# Fitting a nanobody to a CoA-binding domain

The chemical problem at this site is that greasy and charged surfaces sit side by side. A binder has to cover aromatic and aliphatic side chains while accommodating exposed backbone and several lysines and arginines. The target is a bacterial CoA-binding domain-containing protein.

Target sequence: MDLIGHLDTPGLRIALVGATDDPGKFGAAIYRDLKRKGYRVYPVNPRRATVDGDPTYAKLGDLPEKPDWVNLVVPPTIGLAVLRECLALGLQRVWLQPGAEDAAILGFLDAHGFAYVARRCIMVESRAQ

Starting nanobody: EVQLQASGGGFVQPGGSLRLSCAASGSLSSLKFVGWFRQAPGKEREFVSAISMSSSGYSYYADSVKGRFTISRDNSKNTVYLQMNSLRAEDTATYYCAPFGFEDESDDYDYWGQGTQVTVSS

In silico complex, binder last:
């Protein structure tokens, strides 16, 4: 499945792992950008109670509905643990922000048949819905 | 800890251009990304642009500045630049540069420096 080709899907649900309020982090810019563009974005961050005024979810298992994909905006070591959770939940569509990938991440995705995007920024590829 | 300092602001008419500089106290290569941010009075600091410190030099922009602003770096001068063209009144703000990265278990970045003022007015 081509995730980039599905960005214009109405009501697209995105779990953003690494959403935050720290303005020096990708997750802050991305969360706000996707909300502004009209996407249904679920902020996932076990270390923060809110992001941009919205309550967070500690883990993917806490989401109120299955997302269409998971956007990883965390370092690869944290990302690998999240990918194991994805596999356990049947969430096998993943978007890796630039710098979120390494050999272990890509090897895991390939070994388990994930559909994924790497080295592309969702803010660049997406547009207002 | 690498500290970043923005400079090069000024007064400019709508449609004009400015180039901002971001000088580092240490090697830029120790950072994953460098970002530009801005804050207008009474508003939250917002993302403007970022560039990867990797050899790829991947860069990206907030929608509000796409096609008008260009981020770049000069490794020989240990400096990141923001070329701002076609400036508008809504670009008026104090501009900052800072390390940009991923949410992890480390502490938030707290050193923003004084920034540099950009004022766009007729």
């Amino acid at each position: 499945m081509d995730l980039i080709g599905h960005l214009d899907t109405p009501g697209l649900r995105i779990a953003l792992v690494g959403a935050t309020d720290d303005p020096g982090k990708f997750g802050a810019a991305i969360y706000r950008d996707l909300k502004r563009k009209g996407y249904r974005v679920y902020p996932v961050n076990p270390r923060r109670a809110t992001v941009d005024g919205d309550p967070t979810y500690a883990k993917l298992g806490d989401l109120p509905e299955k997302p269409d994909w998971v956007n990883l905006v965390v370092p690869p070591t944290i990302g690998l643990a999240v990918l194991r959770e994805c596999l356990a939940l049947g969430l096998q569509r993943v978007w890796l922000q630039p710098g979120a990938e390494d050999a272990a991440i890509l090897g895991f995705l390939d070994a388990h048949g994930f559909a994924y995007v790497a080295r592309r920024c969702i803010m660049v590829e997406s547009r207002a819905q | 800890e690498v500290q970043l300092q923005a400079s090069g602001g000024g007064f400019v008419q709508p449609g004009g251009s400015l180039r901002l500089s971001c000088a580092a106290s240490g090697s830029l290569s120790s950072l994953k990304f460098v970002g530009w941010f801005r804050q207008a009075p009474g508003k939250e600091r917002e993302f403007v642009s970022a560039i990867s410190m990797s050899s790829s030099g991947y860069s990206y922009y907030a929608d509000s500045v796409k096609g008008r602003f260009t981020i770049s770096r000069d490794n020989s001068k240990n400096t990141v630049y923001l070329q701002m063209n076609s400036l508008r009144a809504e670009d008026t703000a104090t501009y900052y540069c800072a390390p940009f990265g991923f949410e992890d278990e480390s502490d938030d970045y707290d050193y923003w420096g004084q920034g540099t003022q950009v004022t766009v007015s007729s």

Numbering is sequential along each chain, with no antibody scheme applied. All structures and outcomes here come from computation, with no assay behind them. Each design changes the binder and is compared with the baseline, the best design so far.

## CDR3 and the surface around target F26

The first change is F102L, in CDR3, where the phenylalanine lies against target F26, V73, V74, P75, G99 and A100. At a quick pass, the model suggests it helps binding. Leucine keeps these contacts apart from F26, and binder E103 gains a backbone hydrogen bond to target V73 while losing its bond to T20. A smaller hydrophobe may let the loop settle better. F102L joins the baseline.

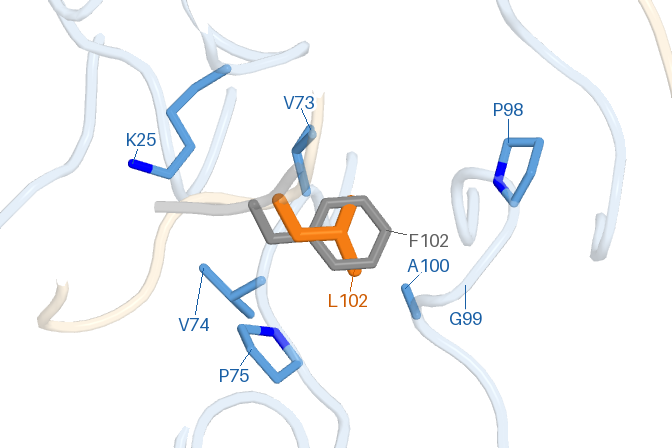
F102L near target V73, V74, P75 and G99, with the old side chain gray, the new one orange and target residues blue. In every panel, a dashed line is a polar contact in that particular model; a bond that most other predictions lack is treated as absent in the text.

Next is F33L in CDR1, whose ring rests on target F26 and P98. With it, the binder is predicted to hold the target less firmly. Leucine reaches F26 but misses P98, and the salt bridge from binder D63 to target K37 disappears. The ring probably spans this patch better, so F33 stays.

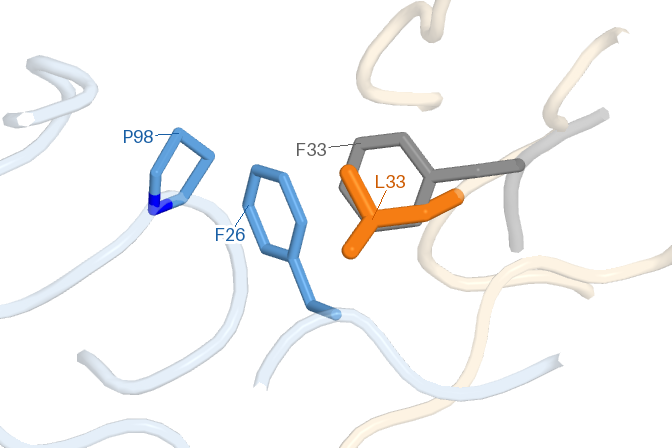
F33L beside target F26 and P98.

E105D shortens a CDR3 glutamate that only grazes target R47. The bottom line is poorer predicted binding, and the change is dropped. Aspartate grazes R47 too, so the contacts don't explain the loss.

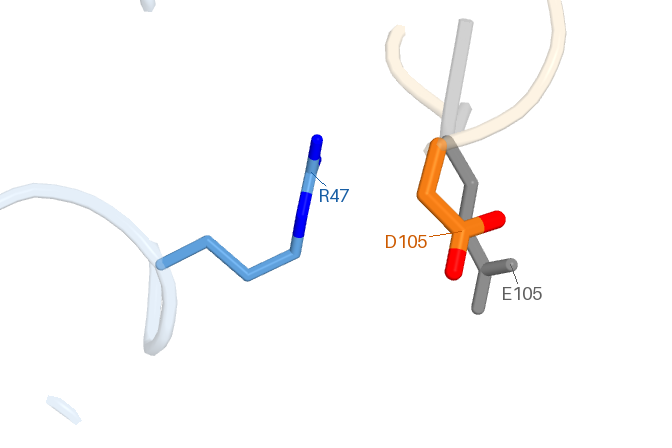
E105D beside target R47.

F100M replaces a CDR3 ring that presses on target G24, K25 and F26. In the model, this reinforces the interaction. Methionine concentrates on F26, and binder A50 now meets F26 as well. A flexible chain may fit where a ring crowds the G24 and K25 loop. F100M is carried forward.

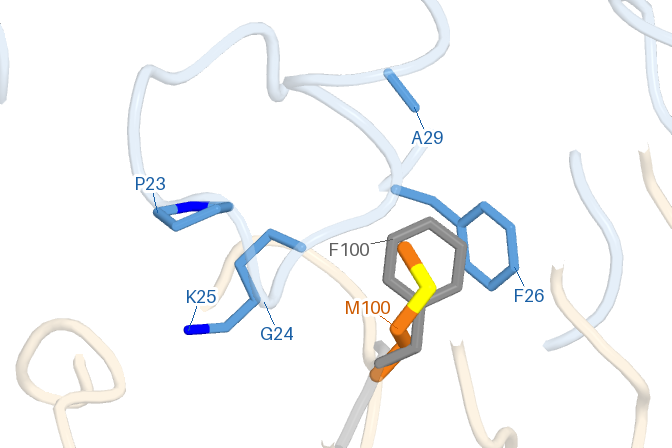
F100M beside target G24, K25 and F26.

## CDR2 and the middle of CDR3

S54D+D104G changes two loops. Binder S54, in CDR2, has no consistent partner, while D104 touches target P75 and hydrogen-bonds to R47 through backbone. With both changes in place, predicted binding is stronger than for the baseline. D54 brushes target R119, G104 brushes P75 and I78, and binder E105 shifts onto P75. Charge attraction or a freer loop could be responsible, but this design can't separate them. Both changes are kept.

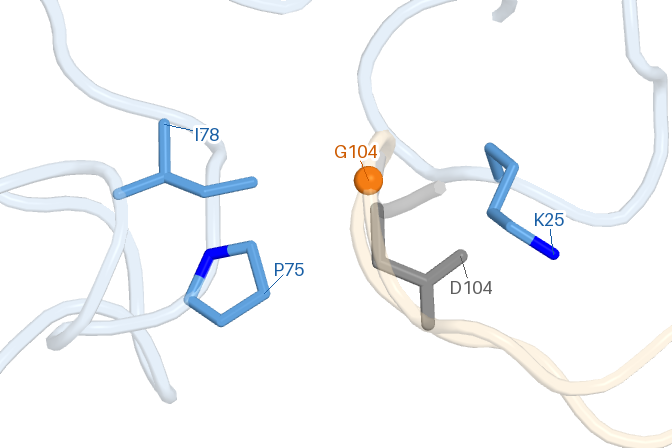
D104G, from S54D+D104G, near target P75 and I78.

D54G removes the aspartate that skims target R119. If it is applied, binding is expected to go down. Glycine finds no regular partner, and binder W112 loses target G24. An acid near the arginine may be useful, although glycine could also simply loosen CDR2. D54 stays.

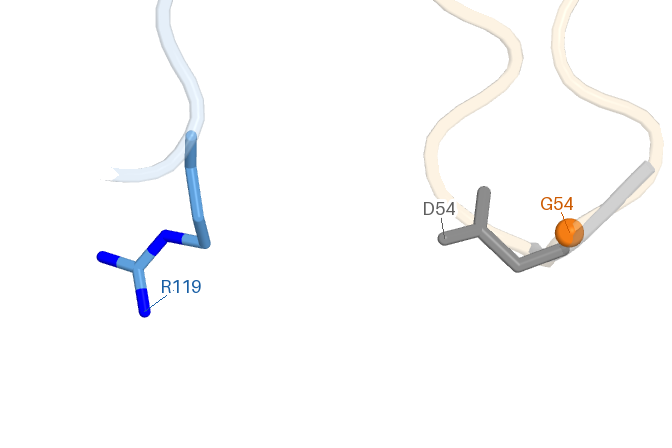
D54G near target R119.

E103Q neutralizes a glutamate that sits against target G18 and T20 and, in this baseline, hydrogen-bonds to T20 and N45. On a quick look, the prediction is that it hurts binding. Glutamine keeps the T20 bond and adds a backbone bond to V73, but loses N45. The carboxylate probably suits this polar pocket better, especially with target R47 and R48 nearby, so E103 remains.

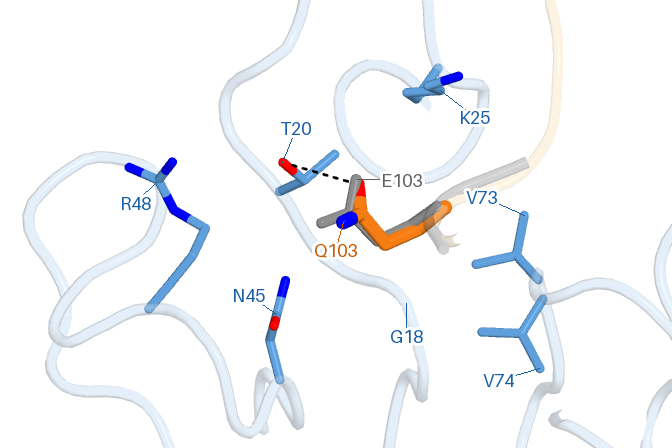
E103Q among target G18, T20, N45 and V73.

F33D+G104L swaps the ring on target F26 and P98 for an acid, and adds bulk to the glycine skimming P75 and I78. The modelled binder holds the target far less firmly, and the pair is discarded. No reliable pose emerges, so there are no new contacts to read. Charge on a greasy patch and crowding in CDR3 are both plausible causes.

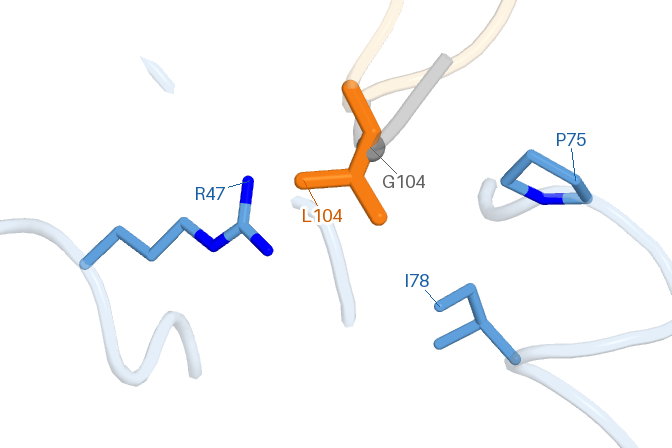
G104L, from F33D+G104L, near target R47, P75 and I78.

Y58L changes a CDR2 tyrosine in light contact with target R119, R120, C121, V124 and E125. The net result is essentially unaffected predicted binding. Leucine retains only a slight touch on R119, suggesting that those glancing contacts contribute little. The baseline keeps Y58.

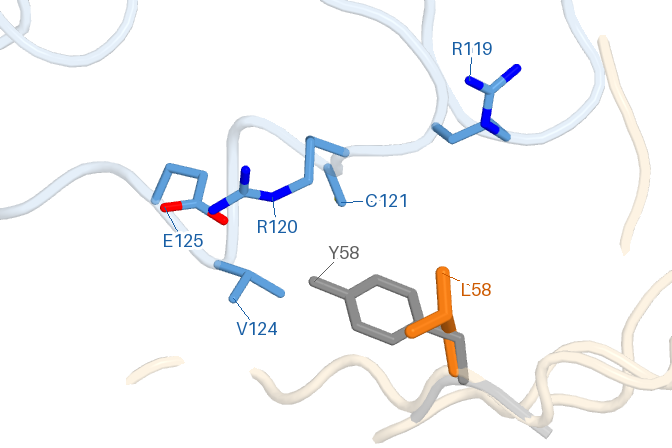
Y58L near target R119, R120, C121, V124 and E125.

## Around target P75

E105L puts a hydrophobe in place of the glutamate now resting on target P75. The computed interaction is undermined, and the change is set aside. Leucine lies against P46, R47 and I78 instead, and binder W112 loses target G24. The new packing apparently fails to make up for what glutamate provides.

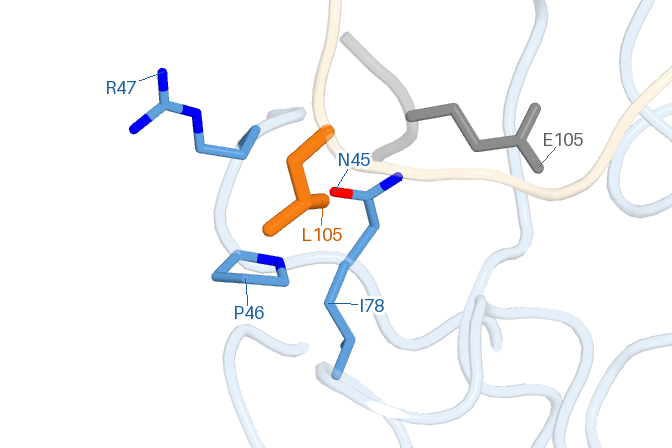
E105L near target P46, R47 and I78, with the old binder overlaid on the new pose.

L102D replaces the leucine that currently covers target F26, V73, V74, P75 and G99. With it in place, predicted binding is far weaker than for the baseline. Aspartate makes only faint contact with V73, V74 and G99, and binder E103 and E105 lose packing on T20 and P75, respectively. A carboxylate is probably costly to bury on this nonpolar surface. L102 stays.

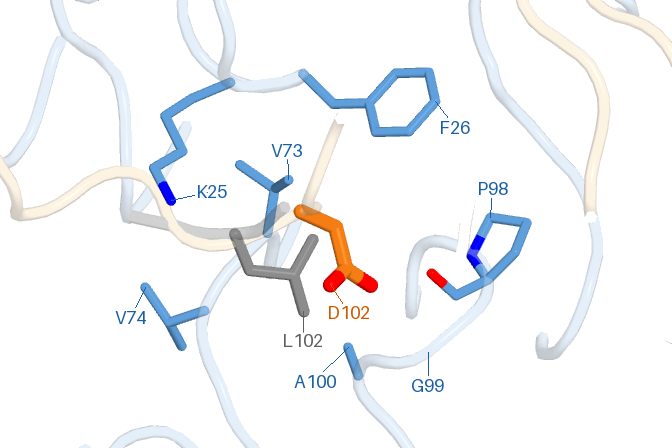
L102D near target F26, V73, V74 and G99.

E105I again replaces the glutamate on target P75, this time with a β-branched side chain. Apply it, and modelled binding goes down, so E105 stays. Isoleucine still rests on P75, and binder E103 even gains a salt bridge to target R48, though W112 again loses G24. Glutamate's length and charge may both matter, since aspartate, leucine and isoleucine all fall short, but the contacts offer no clear mechanism.

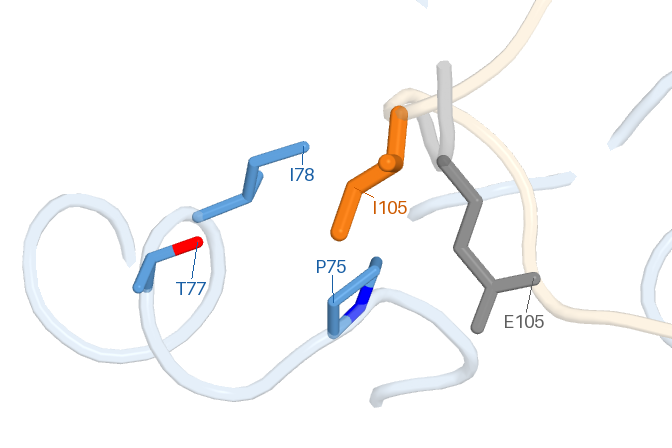
E105I near target P75, T77 and I78.

## Target F26 and the adjoining loop

F33L returns on the current baseline, where the ring still touches target F26 and P98. At first pass, it appears to hurt predicted binding badly, and it is left out. Leucine again misses P98, the bridge from binder D63 to target K37 breaks, and binder A50 loses F26. This supports the idea that the ring helps seat the surrounding interface.

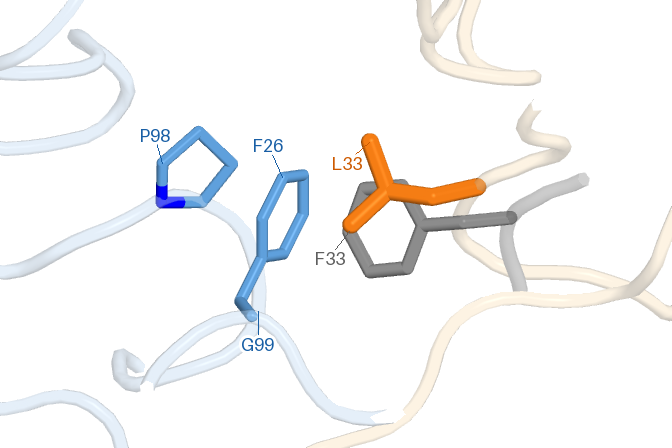
F33L near target F26, P98 and G99.

M100H+E103Q changes the methionine on target F26 together with the glutamate bonded to T20 and N45. The binder is predicted to grip the target much less firmly, and neither change is kept. Histidine presses on G24, K25 and F26 and hydrogen-bonds to the G24 backbone, while glutamine again lacks the N45 bond. E103Q alone costs less, so histidine probably adds to the loss despite its new bond.

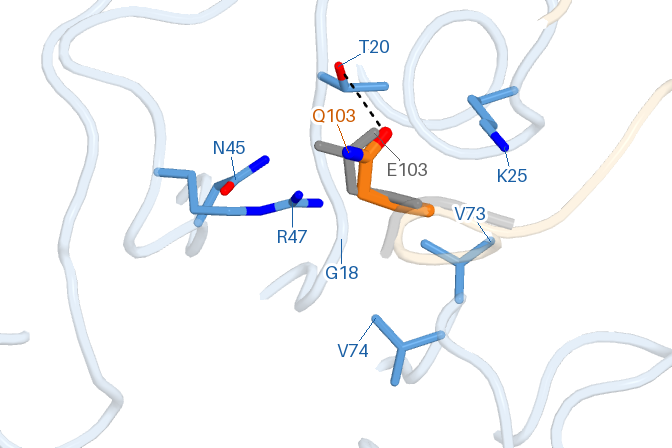
E103Q, from M100H+E103Q, among target G18, T20, N45 and V73.

M100F restores the original ring in place of the methionine touching target F26. The upshot is much poorer predicted binding. Phenylalanine again spreads across G24, K25 and F26, and binder A50 loses F26. Together with the histidine design, this suggests that rigid rings fit poorly here. M100 stays.

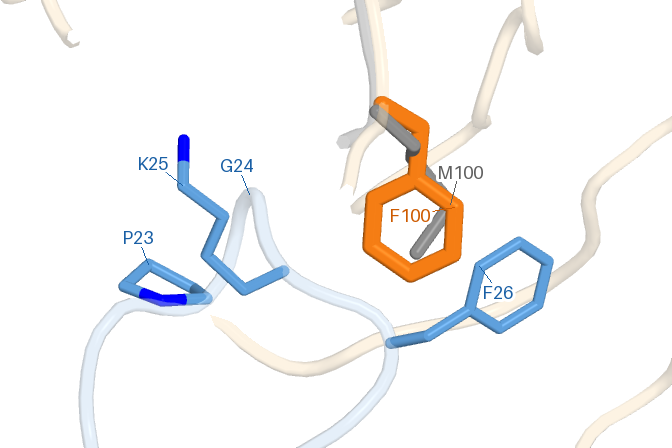
M100F beside target G24, K25 and F26.

D107N removes the charge from a CDR3 aspartate at the fringe of target K25. The modelled interaction is essentially undisturbed. Asparagine makes the same light contact, so this charge probably matters little. The baseline keeps D107.

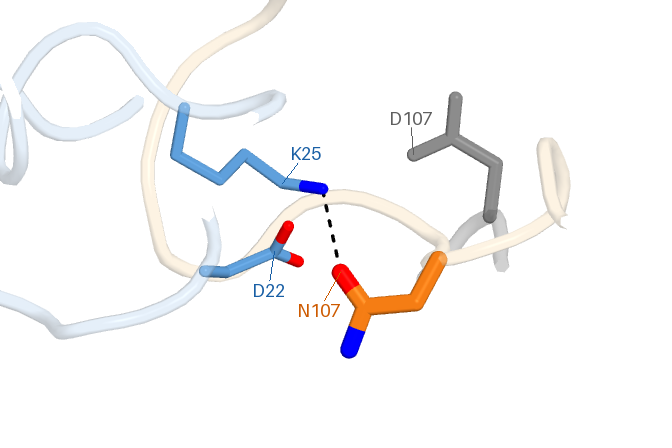
D107N near target D22 and K25.

## The whole interface

The best design overall is S54D+F100M+F102L+D104G. It is predicted to bind far better than the starting nanobody, with a confidently modelled interface.

Final sequence: EVQLQASGGGFVQPGGSLRLSCAASGSLSSLKFVGWFRQAPGKEREFVSAISMDSSGYSYYADSVKGRFTISRDNSKNTVYLQMNSLRAEDTATYYCAPMGLEGESDDYDYWGQGTQVTVSS

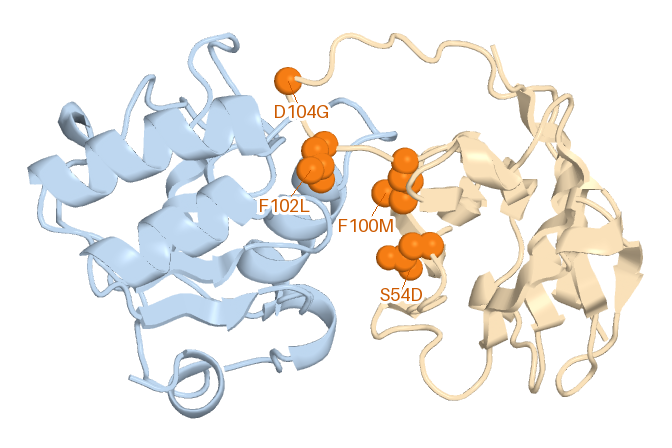
The final complex, with the target pale blue, the binder pale orange and side chains that differ from the start as orange spheres.

The predictions favor nonpolar side chains gathered around target F26. On the binder, that means an aromatic F33 reaching to target P98, a flexible M100, and a compact L102 extending over target V73 to P75. Binder F47, A50, Y60 and W112 add packing and G101 supplies backbone hydrogen bonds, though these positions are untested.

Beside that core, the predictions favor glutamate at binder 103 for target T20 and N45, and glutamate at 105 against P75. Aspartate beats glycine at 54, while G104 is supported only in combination with D54. Binder positions 58 and 107 tolerate the changes tried. On this computed evidence, avoid shrinking F33, putting a ring at 100, burying an acid at 102, neutralizing E103, or making E105 shorter or greasy.